Client: The target is an ATP-binding cassette domain-containing protein.

Target sequence: MLHDTAPAVRLDAVEVAYGAASAVGPVTGIFERGQLHAIVGPNGAGKSSLLGALAGHLPAAGCITIASDLRDRIGWLPQRTQIDRSFPIQVDDFAALGLWPRIGAFGAVGVPHRRAIDGALTRLGLQGLQRRLIGELSTGQFQRLLFARLCLQDARLLLLDEPFTALDERTATDMLALLHEWQREGRTVIAVLHEHAVVHDHFTNMLLLARQPMAWGAPAEALTADAWQHAQACMASHQRMAEVAA

Starting binder: SAVEEFLREARRLSREGEWDELFDATYRGVKELFAAVDFGEENDSDDEDVLEYTRALARAVDKAVDLLLAR

Structure prediction before any mutation:
């Protein structure tokens, strides 16, 4: 209640480094509650590093303040490019991992946990696949499963790293619809995206990165062709500096 | 607690790139979690100690799976 007007996330001079090499920062600003926020930038801009720091998976200098009512309500979807799906777990069991931290809540309301799991799987188009191993799923099916797990987590701050990459149009459309549903429920989404049209059409705020903030605001103002070209030029300057130092 | 030690070890294994060990530890955690869930269901458990253990284990296993998936 007292935190209704506080931002979901406040950043104060946040910096992520790998050893001596800075990946991104310093970053100062806020992510407001109940909005769809995009993080956009050229390759190597530090987008995943910043998101990983917000998720608590990477150390960072400066201060990251997550609203107190959200600290235990964070859902994280890592980048899919290096996902190891050989883990011998069934689809229903994988989705259930999102539910079991809240196991007492379902018992208290009388809803069987199996029904919630089946409901989430059906919602994401995975009905009938419960007994399959996750390694047997197509890329799109696995992405739907990752979202089903997030639904079962009932997270209020969702940190999504390139959630639409390599998805067919139908799957991407379904996932975007889910993000809008989460926004209507008052949840906060921060997504690393490379699809500029998706940002313009579906997101209310965005941060343009080139290892430092280049623009932060509504997409119509922050993600312009000029801003993008400037961000690319900034990244090219970083590359030239790295080549000279070598 | 055993659950806290499990999660601490999983994070260490991830940082050190010991992916085979992380895989094995996480798989054992998943099996233990589902055994704990089955016990609670069969006993119609409203035992708070059982629920707390299962919930804590579930959080730890969920985080370990995230570490494997983000490899």
């Amino acid at each position: 209640m007292l935190h209704d007007t506080a931002p979901a996330v406040r950043l104060d001079a946040v910096e992520v480094a790998y050893g001596a090499a800075s990946a991104v920062g310093p970053v100062t600003g806020i992510f407001e509650r109940g909005q769809l926020h995009a993080i956009v930038g050229p390759n190597g801009a530090g987008k995943s590093s910043l998101l990983g720091a917000l998720a608590g998976h990477l150390p960072a200098a400066g201060c990251i303040t997550i609203a107190s009512d959200l600290r235990d309500r964070i859902g994280w979807l890592p980048q899919r490019t290096q996902i190891d799906r050989s883990f011998p777990i069934q689809v229903d069991d994988f989705a259930a991992l999102g539910l079991w931290p809240r196991i007492g809540a379902f018992g208290a309301v009388g809803v069987p946990h199996r029904r919630a799991i089946d409901g989430a799987l059906t919602r994401l188009g995975l009905q009938g696949l419960q007994r399959r191993l996750i390694g047997e799923l197509s890329t799109g099916q696995f992405q739907r499963l990752l979202f089903a797990r997030l639904c079962l987590q009932d997270a209020r701050l969702l940190l999504l790293d390139e959630p639409f990459t390599a998805l067919d149009e139908r799957t991407a459309t379904d996932m975007l619809a889910l993000l809008h549903e989460w926004q209507r429920e008052g949840r906060t989404v921060i997504a690393v995206l490379h699809e500029h049209a998706v940002v313009h059409d579906h997101f209310t705020n965005m941060l343009l990165l080139a290892r430092q903030p280049m623009a932060w605001g509504a997409p119509a103002e922050a993600l312009t062709a000029d801003a993008w070209q400037h961000a690319q030029a900034c990244m090219a300057s970083h590359q030239r500096m790295a080549e000279v130092a070598a | 607690s055993a659950v806290e030690e499990f999660l601490r070890e999983a994070r260490r294994l991830s940082r050190e790139g010991e992916w085979d060990e992380l895989f094995d530890a996480t798989y054992r955690g998943v099996k233990e979690l589902f055994a704990a869930v089955d016990f609670g269901e069969e006993n119609d458990s409203d035992d708070e100690d059982v629920l707390e253990y299962t919930r804590a284990l579930a959080r730890a296993v969920d985080k370990a799976v995230d570490l494997l998936l983000a490899r």

Consultant: All structures and binding effects discussed here are computed predictions, not measurements.

Client: What does Arg71→Val do to the binder?

Consultant: Predicted affinity is lower than for the starting design, so the change is dropped. Arg71, just past the binder's third helix, only grazes the target's Gln82 and Asp84. Valine may suit those polar neighbours poorly, but the mutant's placement is too uncertain to tell.

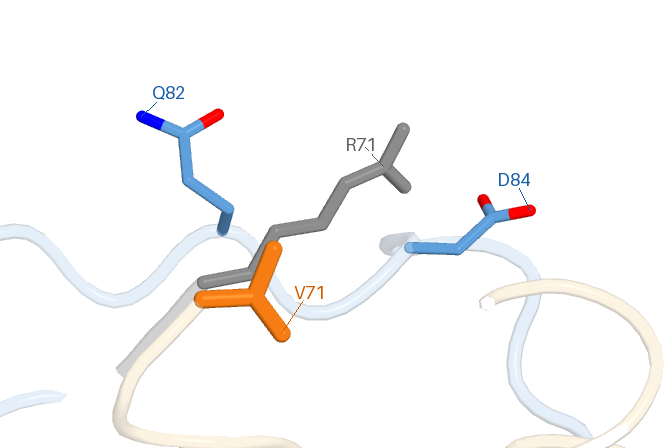
Arg71→Val, with the old side chain in gray, the new one in orange and target residues Gln82 and Asp84 in blue. These views use one predicted model apiece and draw its polar contacts as dashes; the text follows the consensus of the predictions, so the two can differ.

Client: What about Phe23→Thr, in the binder's second helix?

Consultant: Predicted binding is about the same, and the starting design stays. Phe23 rests against Ser86, Phe87 and Pro88 in a target loop. The mutant has no reliably modelled position on the target, so threonine's contacts are unknown.

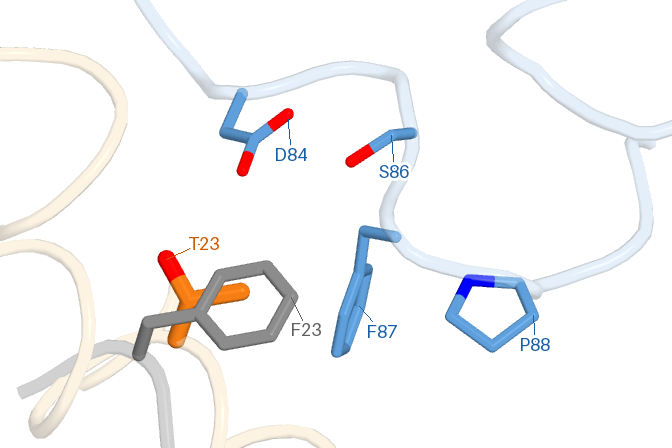
Phe23→Thr beside the target's Asp84, Ser86, Phe87 and Pro88.

Client: And Glu41→Gln, further along that helix?

Consultant: It is predicted to weaken binding, so Glu41 remains. The glutamate lies just within reach of the target's Arg114. Removing its negative charge could cost an attraction, though there is no dependable structure of the mutant complex to support this.

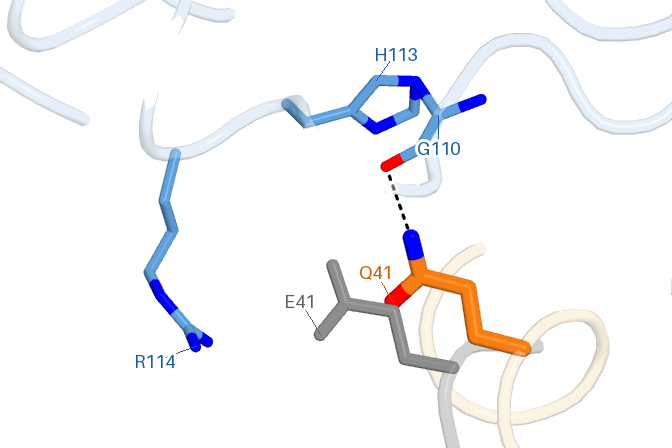
Glu41→Gln near target residues Gly110, His113 and Arg114.

Client: How does Phe34→Lys, also in the second helix, fare?

Consultant: Computed binding goes up sharply, making this the best design so far. Phe34 lies against the target's Asp93, Leu97 and Trp100. Lysine gives up Leu97, keeps the other two and forms a salt bridge with Asp93, while the binder's Glu41 gains contact with the target's Gly110. Lysine probably suits this mixed surface because its hydrocarbon stem can lie along tryptophan while its charged tip pairs with aspartate.

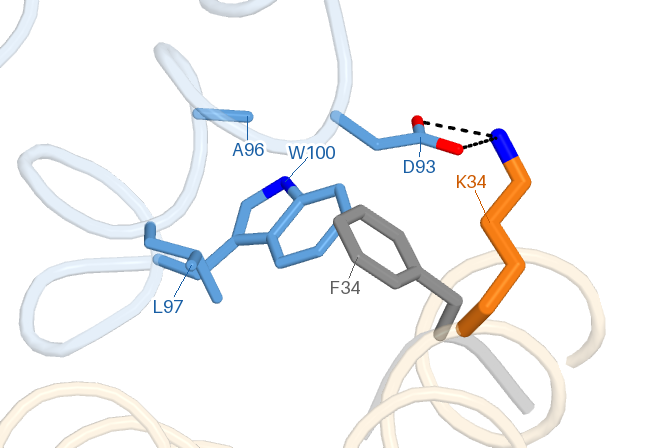
Phe34→Lys with the target's Asp93, Ala96, Leu97 and Trp100.

Client: With Lys34 in place, what does Ala70→Pro do?

Consultant: Predicted binding is far weaker, and alanine stays. Ala70 ends the binder's third helix, touching the target's Trp76. Proline lacks the backbone hydrogen needed for helical hydrogen bonding and may distort that last turn, but the model cannot place this mutant with any certainty.

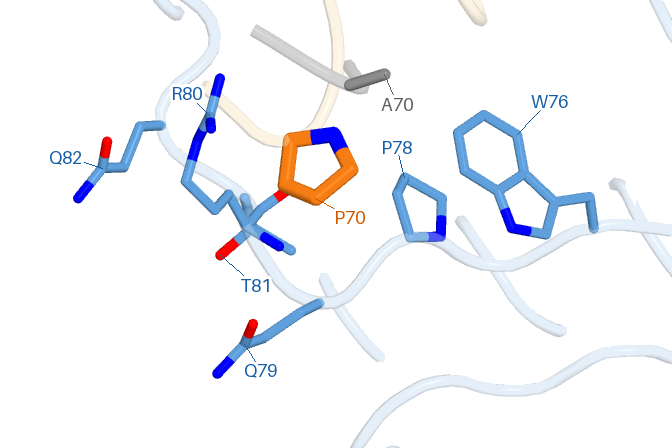
Ala70→Pro laid onto the earlier design's pose, near target residues including Trp76 and Pro78.

Client: What happens with Arg71→Gln?

Consultant: Predicted affinity is higher, so Gln71 joins Lys34 in the best design so far. In the Lys34 design, Arg71 has no consistent partner, whereas glutamine brushes the target loop from Thr81 to Asp84. A shorter, neutral side chain that is still polar may fit there better, although such light contacts explain little.

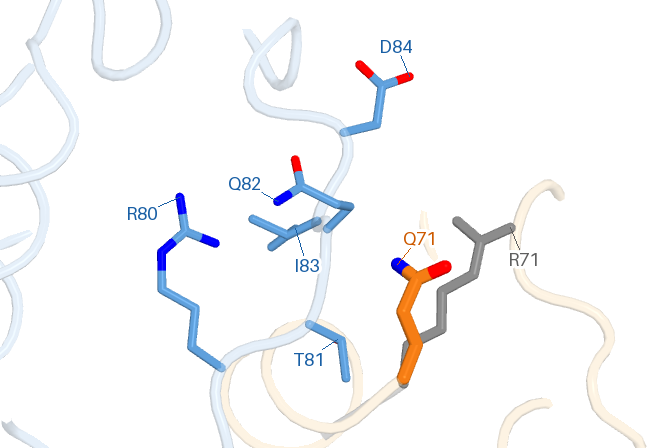
Arg71→Gln alongside the target stretch from Arg80 to Asp84.

Client: And Leu68→Tyr, in the third helix?

Consultant: This mutant is less likely to bind, by the model, and is set aside. Leu68 sits against the target's Phe87, while tyrosine merely skims the target's Arg85. The bigger ring seems unable to reproduce leucine's hydrophobic fit.

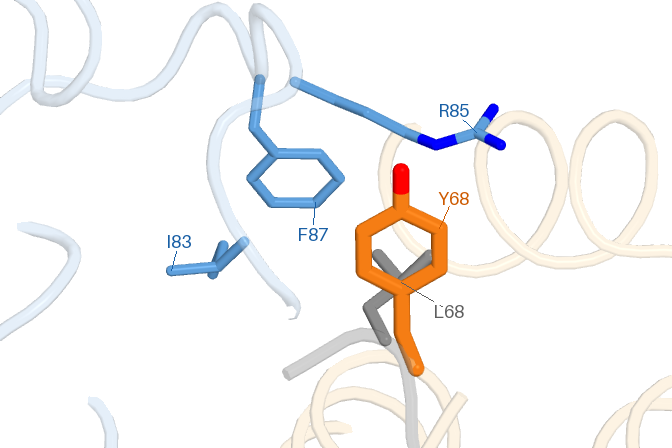
Leu68→Tyr near the target's Ile83, Arg85 and Phe87.

Client: What does Phe23→Thr do on the design carrying Lys34 and Gln71?

Consultant: Here it is predicted to strengthen binding, and it is carried forward. Threonine keeps the target's Phe87 but lets go of Ser86 and Pro88. Elsewhere, binder Leu68 gains target Ile83, and binder Ala70 gains target His57. The binder's Val30, Val65 and Leu69 lose the target's Phe87, Leu97 and Phe142, respectively. The smaller residue may let the binder settle differently. Since this change makes little difference to the starting design, its value appears to depend on the rest of the sequence.

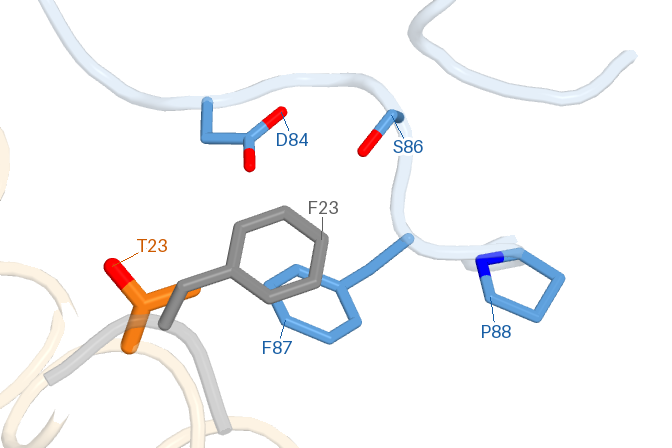
Phe23→Thr with target residues Asp84, Ser86, Phe87 and Pro88.

Client: What if that position then changes by Thr23→Val?

Consultant: Computed binding goes down, so threonine is retained. Both residues touch the target's Phe87, but with valine the binder's Ala70 loses the target's His57. The two side chains are nearly the same size, which suggests that threonine's hydroxyl matters, though no hydrogen bond to the target is evident.

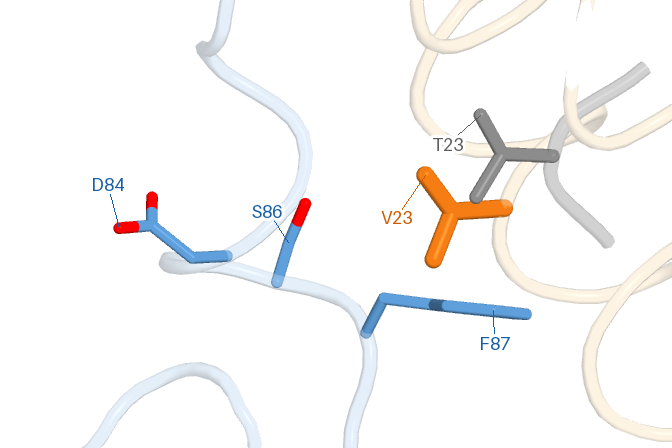
Thr23→Val next to the target's Asp84, Ser86 and Phe87.

Client: How about Val30→Leu, in the second helix?

Consultant: Predicted binding is weaker than for the best design so far, which keeps Val30. Valine now makes no lasting contact with the target. Leucine reaches the target's Phe87 and Ile89, and the binder's Val61 and Val65 pick up the target's Leu97. These added contacts do not explain the decline.

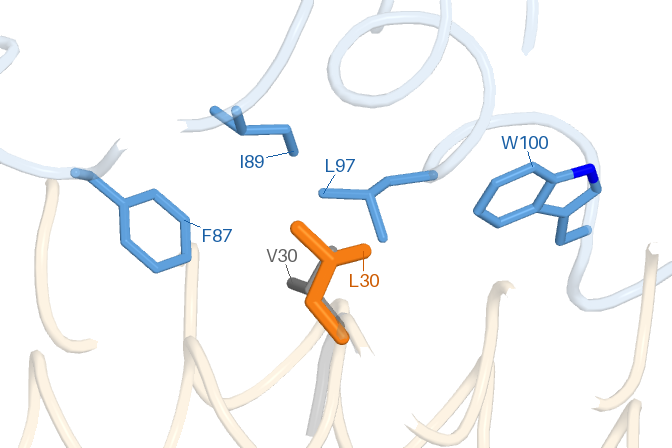
Val30→Leu among target residues Phe87, Ile89, Leu97 and Trp100.

Client: And Asp24→Glu?

Consultant: Predicted affinity is essentially unchanged, and Asp24 stays. This second-helix aspartate has no regular partner on the target. Glutamate carries the same charge and just reaches the target's Phe87, apparently too lightly to matter.

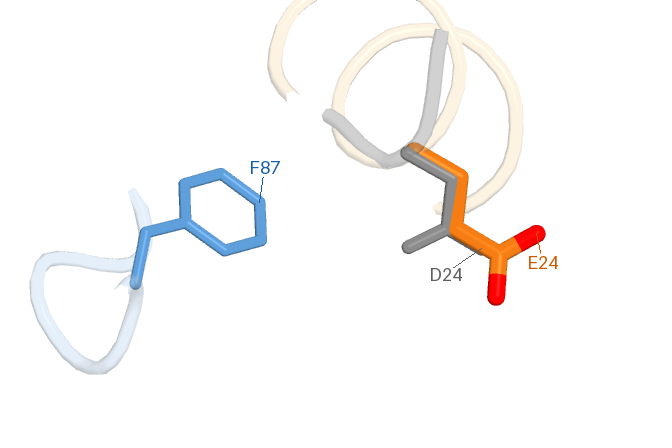
Asp24→Glu and the target's Phe87.

Client: What comes of Thr23→His?

Consultant: The change is predicted to weaken binding and is not adopted. Histidine keeps threonine's contact with the target's Phe87 and adds Asp84. Taken with phenylalanine and valine, this suggests that the position, in this design, prefers a side chain that is both small and polar.

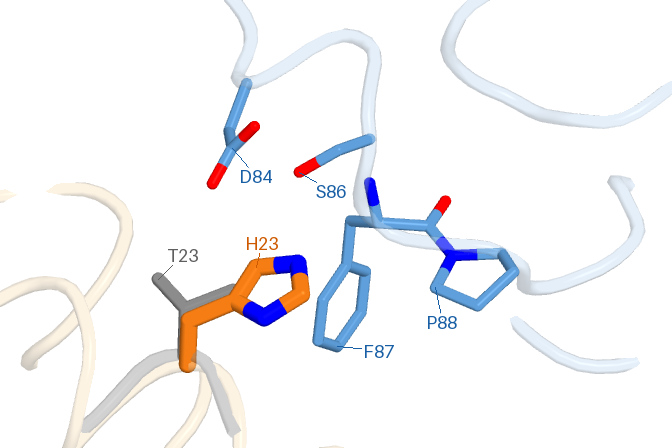
Thr23→His beside target residues Asp84, Ser86, Phe87 and Pro88.

Client: What is the effect of Leu33→Arg?

Consultant: By the model, this mutant is much less likely to bind, so leucine remains. Leu33, in the second helix, leans on the target's Trp100. Arginine probably puts a charge where a hydrophobic contact is preferred, but its own contacts cannot be read from so uncertain a complex.

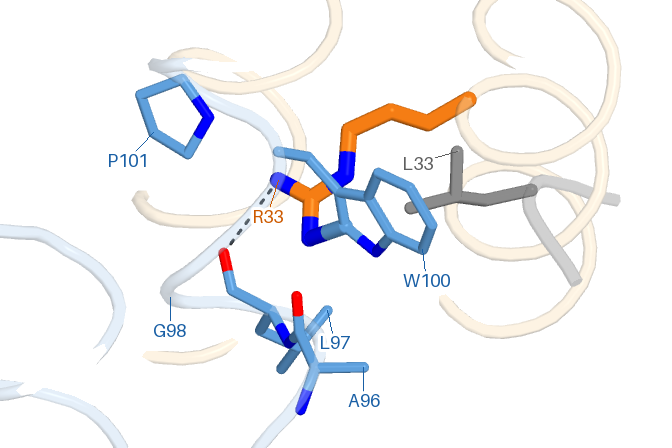
Leu33→Arg near target residues including Leu97, Trp100 and Pro101.

Client: And Val65→Phe, in the third helix?

Consultant: Predicted affinity is far lower, and Val65 is kept. Valine meets the target's Phe94, and phenylalanine extends to Ile89 and Leu97 as well. However, the binder's Leu68, Ala70 and Gln71 lose the target's Ile83, His57 and Gln82, respectively. The bulky ring may wedge the end of the helix away.

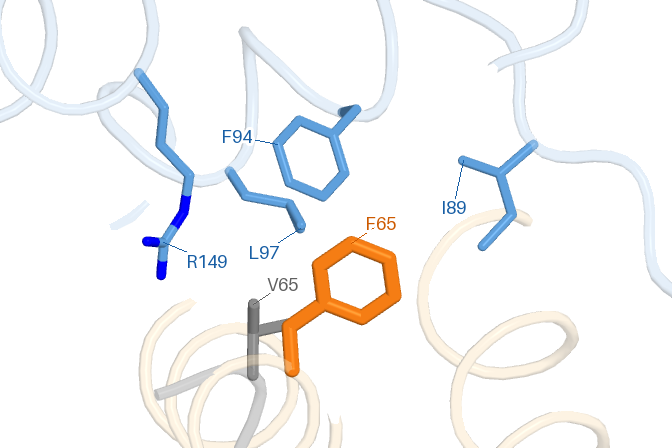
Val65→Phe with the target's Ile89, Phe94, Leu97 and Arg149.

Client: How does Leu69→Ser, in the same helix, compare?

Consultant: Computed binding goes down steeply, so the change is dropped. Leu69 nestles among the target's Pro78, Ile83 and Leu146, of which serine keeps only Pro78. Binder Ala70 also loses target His57, although binder Val65 gains target Leu97. Serine is probably too small and polar to cover this hydrophobic patch.

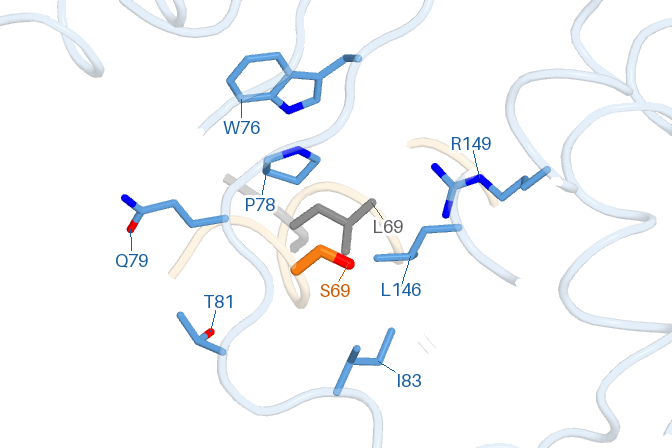
Leu69→Ser amid target residues including Pro78, Ile83 and Leu146.

Client: Which design is best overall?

Consultant: The one with Phe23→Thr + Phe34→Lys + Arg71→Gln. Its predicted binding is far stronger than the starting design's, and its interface is modelled with confidence.

Its sequence is: SAVEEFLREARRLSREGEWDELTDATYRGVKELKAAVDFGEENDSDDEDVLEYTRALARAVDKAVDLLLAQ

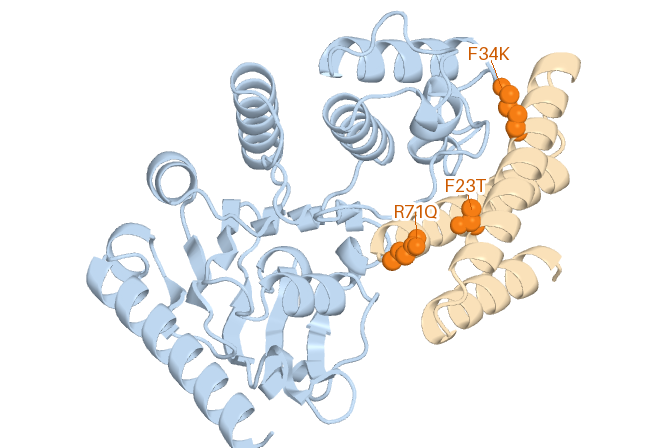
The whole final complex, with the target in pale blue, the binder in pale orange and the side chains that differ from the start as orange spheres.

Client: So what does this target want from a binder?

Consultant: The predictions favor hydrophobic contacts from the binder's second and third helices, combined with well-matched charges. Lysine at binder position 34, paired with the target's Asp93, brings the largest predicted gain. The binder's Glu41 forms a salt bridge with the target's Arg114, and its Asp62 and Asp66 do so with the target's Arg149, although no mutant tests those two aspartates.

Among the binder's hydrophobic positions, the model prefers leucine at 33 for the target's Trp100, leucines at 68 and 69 around the target's Ile83, and a compact valine at 65 for the target's Phe94. It also favors alanine at 70, glutamine at 71 and, with Lys34 and Gln71 present, a small polar threonine at 23 against the target's Phe87.

The predictions argue against extra bulk at binder positions 30, 65 and 68, arginine at 33, loss of the charge at 41, a small polar residue at 69, proline at 70 and valine at 71. Touching more of the target does not by itself raise predicted affinity, so judge each side chain by how it fits and what happens to the contacts around it.